# Refining a nanobody against a Chloroflexota MPN domain protein

The target is an MPN domain-containing protein from Chloroflexota, possibly just one domain of it: MSFQKTISDQILLPIKIQRRLLAELINHSLEDDPNESCGLLLGTGDDADELHRMSNIADKPISRFTMDSDELLKAQEKVNKTKREFVAIYHSHTFTQGYPSKTDIKNAVAVASIATRHVIVSLVEKTRPVVRAFSINGDSVVTELVIETDGEPYRASD

The starting binder is a nanobody, numbered sequentially along its chain: EVQLVESGGGLVQPGGSLRLSCAASGFNFDNYAMSWVRQAPGKGLEWVAVIFSLFGLTDYVDSVKGRFTISRDNAKKSLYLQMNSLRAEDTAVYYCARPAREGGARSGRFDVRGQGTLVTVSS

Modelled complex:
């Protein structure tokens, strides 16, 4: 018997999300089910301490999300006024796993010379929501992030 | 101190394309939503498109959807407008702008704008 694959030398970077925000993110997603939820995580660097729910105004909100532009401008104004940063965008997948879709990657890449963080809540098993986080850079490279809550790694367990 | 400098305007035939550029300086460009607004001869300002700093989320006035693409390059502190399938009604002075904090994303309200670049679409 031969072993075939070399383990990748990836460094997993954290995103810090307080437990109360993780709970609110999950609650928002369950409240909006079967429509996808969406919103923003604000804070400093990779440390999120504030969550903004956004309206999903997509034509097909069961499988897509589109944030409202007036709500986005208000969030942008708040970031500028308080010198906070956008830490991540979040949305839910109501019928699929929590990996970014081709559309998610395409939209993320369309904007930026810099990598952006995405937090995705999967409700494919509605009694066991699973939260995953990713960095998506301008070359469509998706890197999974480790979610840390109040100083400990997140565990998607019951 | 804050400066927005547009370029790339010119004369083009209907159905043609132009790419507008805007160089920004004097503020933290990366943290602001940026927009294009235009003023046709004898008319008021019309909002054309907005791009947010977060994930390049965008919005467009209906009349340009599918024809115009707003983009930004934060490393170069630059805003762009790719204009395809141009029509006579697209003739205007185009301004790069930083949207007003109280003006809403889909309005021609701004707190800073450039001097503009003229786009003329004519046979």
């Amino acid at each position: 018997m031969s072993f075939q694959k070399t383990i990748s030398d990836q460094i997993l970077l954290p995103i810090k999300i307080q437990r109360r925000l993780l709970a609110e993110l999950i609650n928002h997603s369950l409240e909006d089910d079967p429509n996808e939820s969406c919103g923003l995580l604000l804070g400093t660097g990779d440390d999120a301490d504030e969550l903004h729910r956004m309206s999903n105004i997509a034509d097909k909100p069961i499988s897509r999300f589109t944030m409202d532009s007036d709500e986005l401008l208000k969030a942008q104004e708040k970031v500028n006024k308080t010198k906070r940063e956008f830490v991540a965008i979040y949305h839910s997948h109501t019928f699929t796993q929590g990996y970014p879709s081709k559309t998610d990657i395409k939209n993320a890449v369309a904007v930026a010379s810099i990598a952006t963080r995405h937090v995705i809540v999967s409700l494919v098993e509605k009694t066991r929501p699973v939260v995953r986080a990713f960095s998506i850079n301008g070359d469509s490279v998706v890197t999974e992030l480790v979610i840390e809550t109040d100083g400990e790694p997140y565990r998607a367990s019951d | 101190e804050v400066q927005l400098v547009e370029s790339g305007g010119g004369l083009v035939q209907p159905g043609g394309s132009l790419r507008l550029s805007c160089a920004a300086s004097g503020f933290n460009f990366d943290n602001y939503a940026m927009s294009w607004v235009r003023q046709a001869p004898g008319k008021g300002l019309e909002w054309v498109a907005v791009i947010f700093s977060l994930f390049g989320l965008t919005d467009y006035v209906d009349s340009v959807k599918g024809r115009f693409t707003i983009s930004r390059d934060n490393a170069k502190k630059s805003l762009y407008l790719q204009m395809n399938s141009l029509r006579a009604e697209d003739t205007a002075v185009y301004y790069c702008a930083r949207p007003a904090r109280e003006g809403g994303a889909r309005s021609g309200r701004f707190d800073v704008r450039g001097q503009g670049t003229l786009v003329t679409v004519s046979s």

The site combines a helical stretch of the target, S69 to N80, with a mostly hydrophobic patch around L40, F86, A88 and I89. All three binder CDR loops meet the helix, and CDR2 also reaches the patch. Every structure and binding effect here is a computed prediction, with no experiment behind it.

Each candidate is built on the best design so far, called the working design, and compared with it.

## CDR2 and its neighboring loops

The binder with L57V/R106S should bind less avidly than the starting design, according to the prediction. In CDR2, L57 rests against target L72, while R106 in CDR3 only grazes target D70. The variant cannot be placed reliably, but the shorter valine may fall short of L72. Neither change is kept.

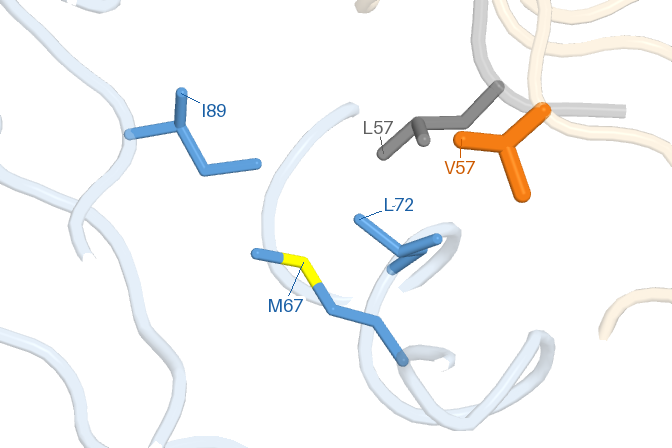
L57V beside target M67, L72 and I89, with the old side chain gray, the new one orange and target residues blue. Only one of the repeated predictions is pictured each time, with dashes for its possible hydrogen bonds; the text goes by what most predictions agree on, which may be fewer bonds.

The next candidate, S53P/G56E, is predicted to underperform the working design by a wide margin. Binder S53 hydrogen-bonds to target Q76 through both backbone and side chain, and binder G56 brushes target V111. No dependable complex emerges. Adding a rigid proline and removing a flexible glycine could each distort CDR2.

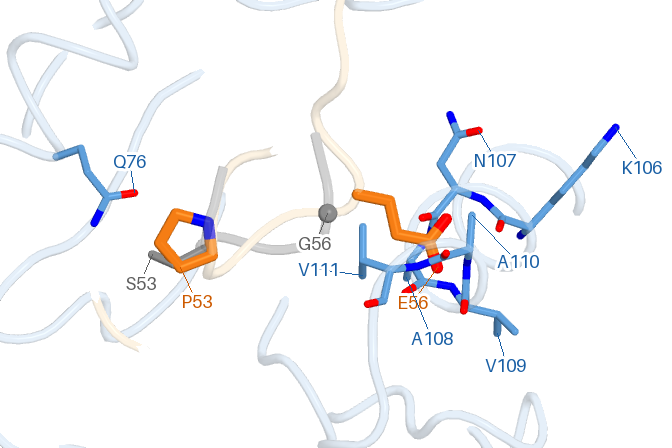
S53P/G56E laid onto the earlier design's pose, near target Q76 and K106 through V111.

The thing to know about A33H/L54D is that it is expected to weaken the interaction greatly. Binder A33, in CDR1, lies just within reach of target L73 and Q76, while binder L54 nestles against target L40 and F86. The new arrangement is uncertain. Histidine may crowd the helix, and aspartate would bring a charge to a greasy surface where shedding its water is costly.

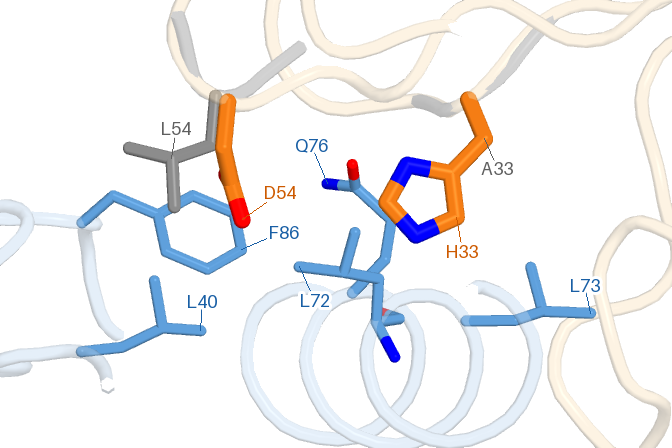
A33H/L54D superimposed on the earlier pose, with target L40, L72, L73, Q76 and F86.

## Along the target helix

The Y32L/R101V variant's predicted affinity increases, and it becomes the working design. In CDR1, Y32 leans on target N80, whereas L32 only skims Q76 and N80. In CDR3, V101 lies against target E77, as R101 does.

These contacts do not explain the gain. Notice, though, that the arginine forms no modelled salt bridge with E77, so its charge may contribute less than the pairing suggests.

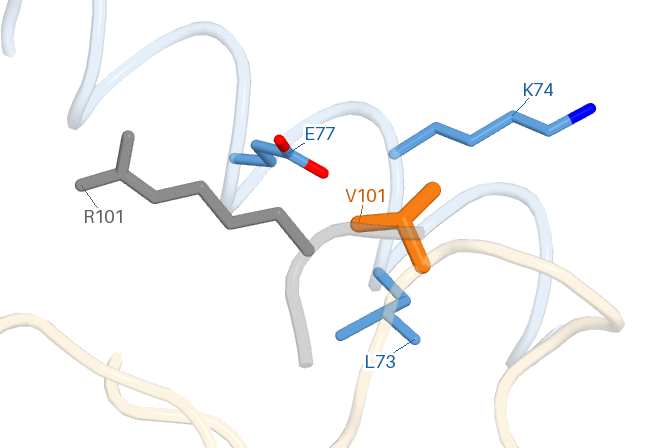
R101V beside target L73, K74 and E77.

With F52Y/A100K, the binder is expected to bind far less avidly than the working design. Binder F52 lies across S69, L72 and L73 of the target helix, and A100 in CDR3 lightly touches L73. The variant has no trustworthy placement. There may be too little room for tyrosine's hydroxyl, for a long charged lysine, or for both.

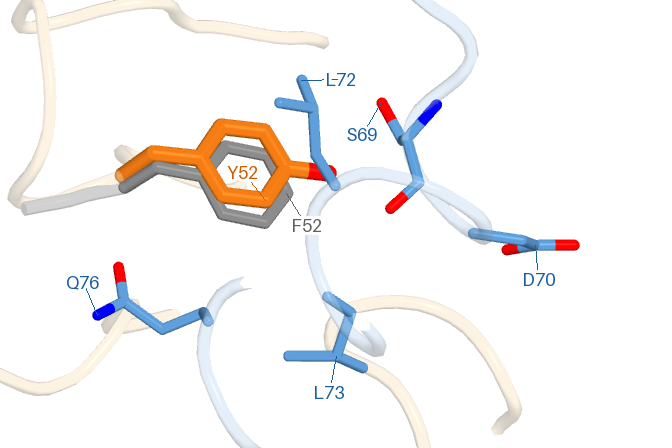
F52Y laid onto the earlier pose, among target S69, D70, L72, L73 and Q76.

## The strand patch and CDR3

Set against the working design, F55Y/V101Q underperforms in the prediction. Binder F55 contacts target F86, A88, I89 and T116, and tyrosine keeps all of these except F86. Binder Q101 still meets target E77, but binder A105 loses its contact with target L73. Both changes add polarity, which may loosen the nonpolar fit.

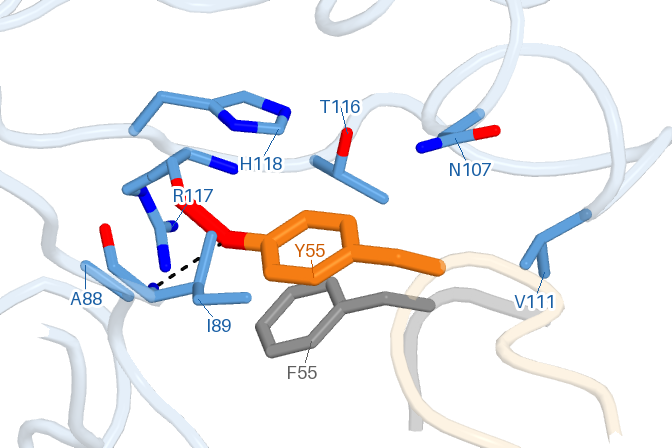
F55Y with nearby target residues including A88, I89, V111 and T116.

Pairing the same tyrosine differently, as F55Y/G104H, weakens the modelled interaction. The binder shifts, and Y55 keeps target I89 but trades its other partners for F65, N107 and H118. In CDR3, H104 stays at the fringe of target D70 and L73, like the glycine it replaces. These two candidates suggest that the patch prefers a ring without a hydroxyl, although F55Y is never tested alone.

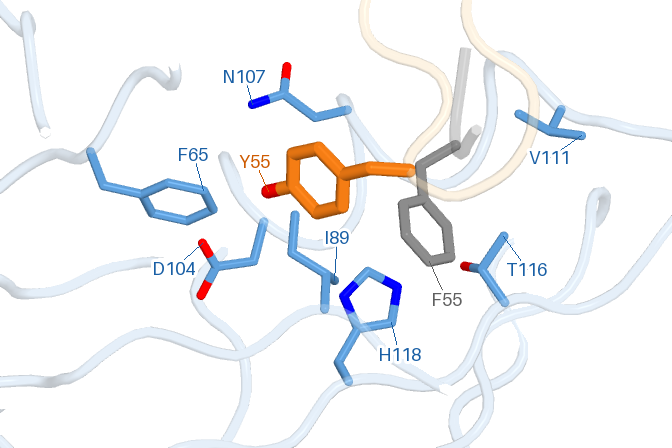
F55Y with surrounding target residues including F65, I89, N107 and H118.

## Where CDR1 and CDR2 meet the helix

Computed affinity decreases sharply for N31Y/F52I. Binder N31 hydrogen-bonds to target Q76 and N80 through its backbone, which another residue could in principle also do. Isoleucine at 52 stays hydrophobic but swaps a flat ring for a branched chain that may cover the helix poorly. Without a reliable model of the complex, either change could be responsible.

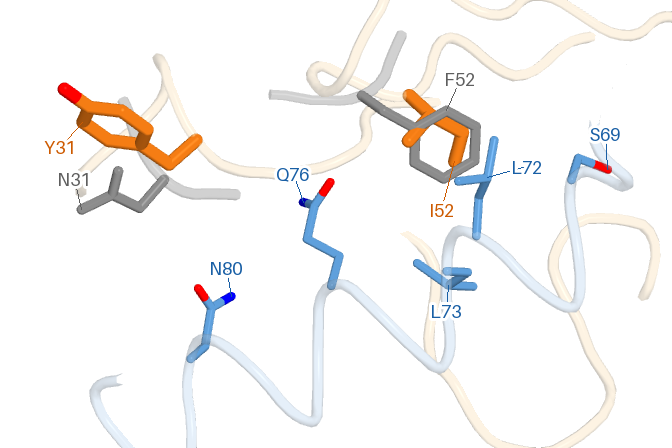
N31Y/F52I alongside target S69, L72, L73, Q76 and N80.

The binder carrying F52Y/G56K is predicted to bind much less avidly than the working design, and its position on the target is unresolved. Tyrosine again adds a hydroxyl near the helix. Lysine brings bulk and charge where binder G56 just reaches target A110 and V111, perhaps straining the loop.

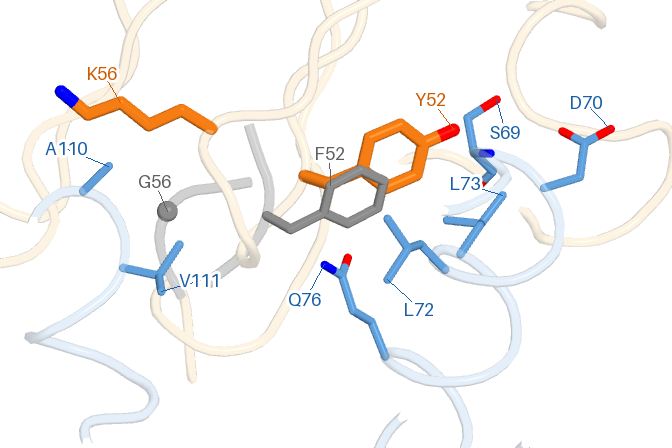
F52Y/G56K with target residues including S69, L72, L73, A110 and V111.

The pair N31S/F52M falls far behind the working design in predicted binding. Serine shortens the CDR1 side chain near target Q76 and N80, and methionine replaces the ring on the helix with a flexible chain. The new contacts cannot be read with confidence, but hydrophobicity alone may not be enough at binder position 52.

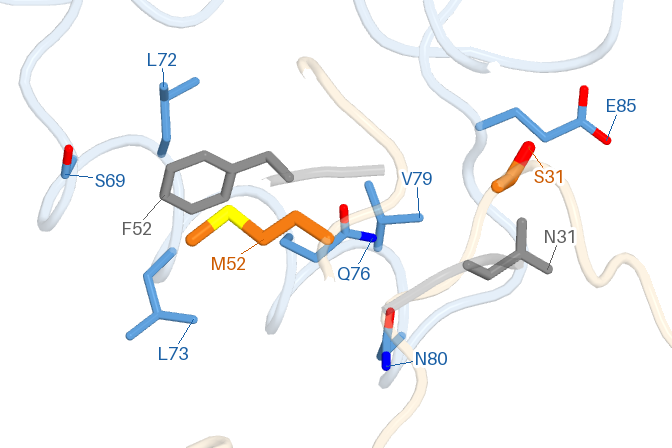
N31S/F52M near target residues including L72, L73, Q76 and N80.

## CDR2 between helix and strands

The expected effect of F52T/L54K is a much weaker interaction, with no well-defined binding mode. Threonine offers the target helix much less surface than phenylalanine. Lysine puts a charge where binder L54 meets target L40 and F86. Together with the L54D candidate, this hints that neither sign of charge suits that spot.

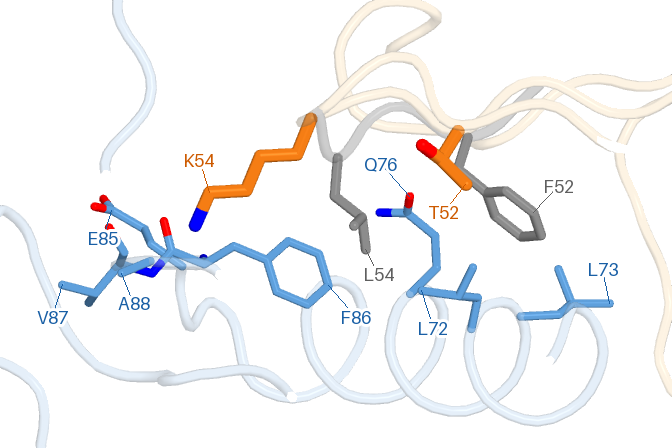
F52T/L54K placed on the earlier pose, with target L72, L73, Q76 and E85 through A88.

The F55S/G56P variant's modelled affinity drops steeply. Serine removes the ring that covers target F86, A88, I89 and T116, and proline restricts the adjacent binder backbone. Lost hydrophobic contact and a bent loop are both plausible causes, though no credible structure is available to separate them. The working design still carries only Y32L/R101V.

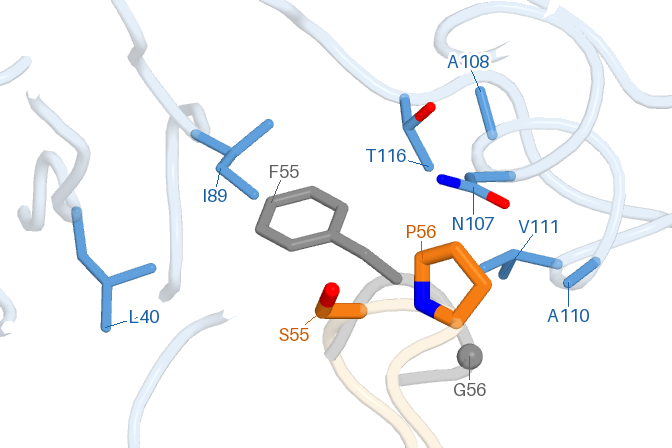
F55S/G56P overlaid on the earlier pose, near target residues including L40, I89, V111 and T116.

The binder with L54I/L57F is expected to bind more avidly than the working design, and both changes are carried forward. Binder I54 retains target L40 and F86 and adds A75 and Q76. Where binder L57 rests only on target L72, F57 also reaches F65, M67 and I89. The pair probably fills the space between helix and strands more completely while keeping it nonpolar.

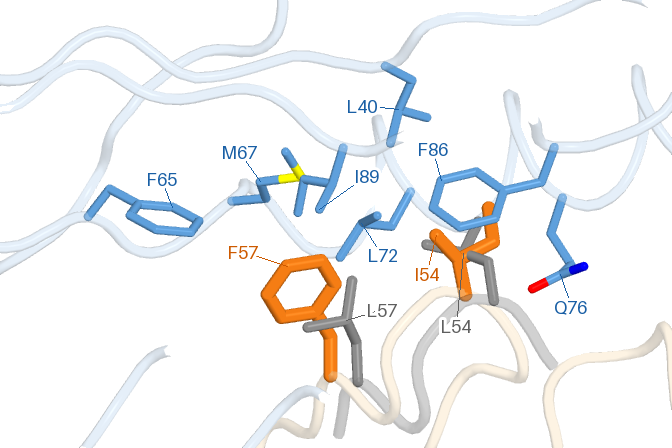
L54I/L57F among target L40, F65, M67, L72, Q76, F86 and I89.

Compared with this new working design, F52L/F57V is predicted to underperform badly. Binder L52 keeps target L72 and L73 but exchanges S69 for Q76, and binder V57 makes only glancing contact with S69 and L72.

The whole binder moves. Its D59 loses the hydrogen bond and close contact with target S69, and its F55 leaves T116. New contacts from binder N31 to target R84 and E85, and from binder L32 to N80, evidently do not compensate. The two rings may help hold CDR2 in register.

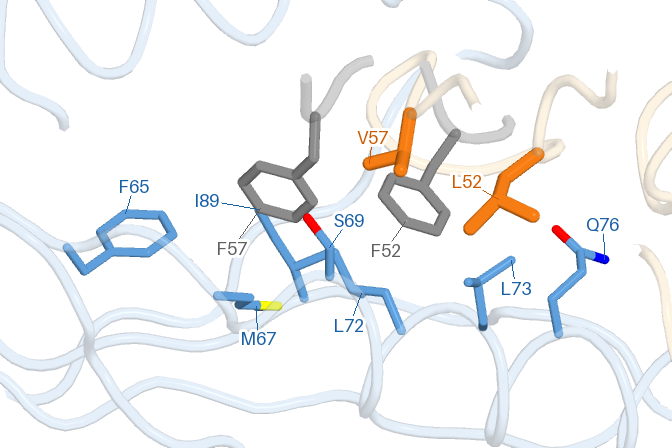
F52L/F57V with target F65, M67, S69, L72, L73, Q76 and I89.

What S53D/A100S does is strengthen the predicted interaction, so it joins the working design. Binder D53 keeps the backbone hydrogen bond to target Q76 but lacks serine's side-chain bond, which therefore seems dispensable. Binder S100, like alanine, hardly reaches target L73.

The new contacts appear elsewhere: binder L32 settles against target N80, and binder R98 forms a salt bridge with target E77. A subtle adjustment of the loops may explain this, but neither change can be credited alone.

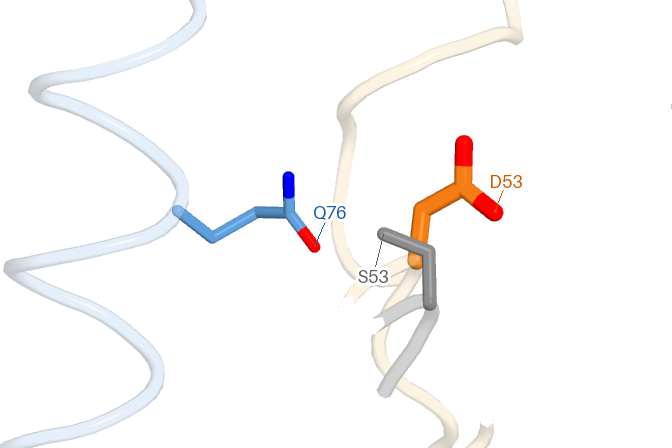
S53D beside target Q76.

## The interface as a whole

The best design carries Y32L/S53D/L54I/L57F/A100S/R101V. It is predicted to bind far better than the start, with moderate confidence in the modelled interface.

Its sequence is: EVQLVESGGGLVQPGGSLRLSCAASGFNFDNLAMSWVRQAPGKGLEWVAVIFDIFGFTDYVDSVKGRFTISRDNAKKSLYLQMNSLRAEDTAVYYCARPSVEGGARSGRFDVRGQGTLVTVSS

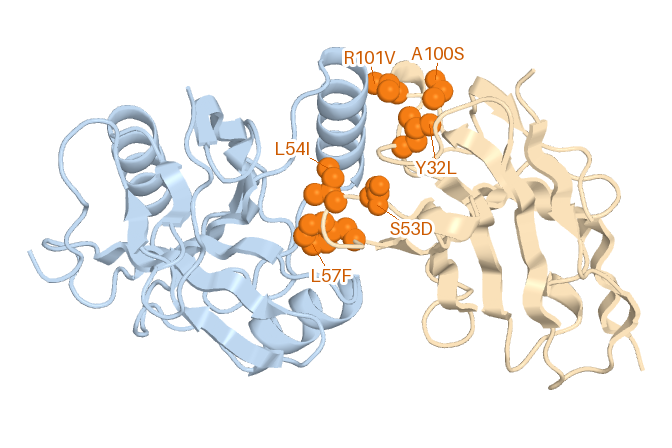
The whole final complex, with the target pale blue, the binder pale orange and the side chains that differ from the start as orange spheres.

The predictions favor a hydrophobic CDR2 spanning the target's helix and strands. That means phenylalanine at binder position 52 against target S69, L72 and L73, at 55 on the patch around A88 and I89, and at 57 against M67, L72 and I89. At 54 they favor an aliphatic side chain, such as isoleucine, against target L40 and F86.

Polar contacts frame this core. The binder backbone at 31, 53 and 54 bonds to target Q76, binder D59 to S69, and the backbone of binder A105 to D70, while binder R98 pairs with E77. The compact nonpolar CDR3 residues P99, V101 and A105 cover target L73.

Because changes always come in pairs, advice on any single position is an inference. With that caution, the predictions argue against replacing binder F52 or G56, putting proline at 53, adding charge at 54 or polarity at 55, and shrinking 57 to valine.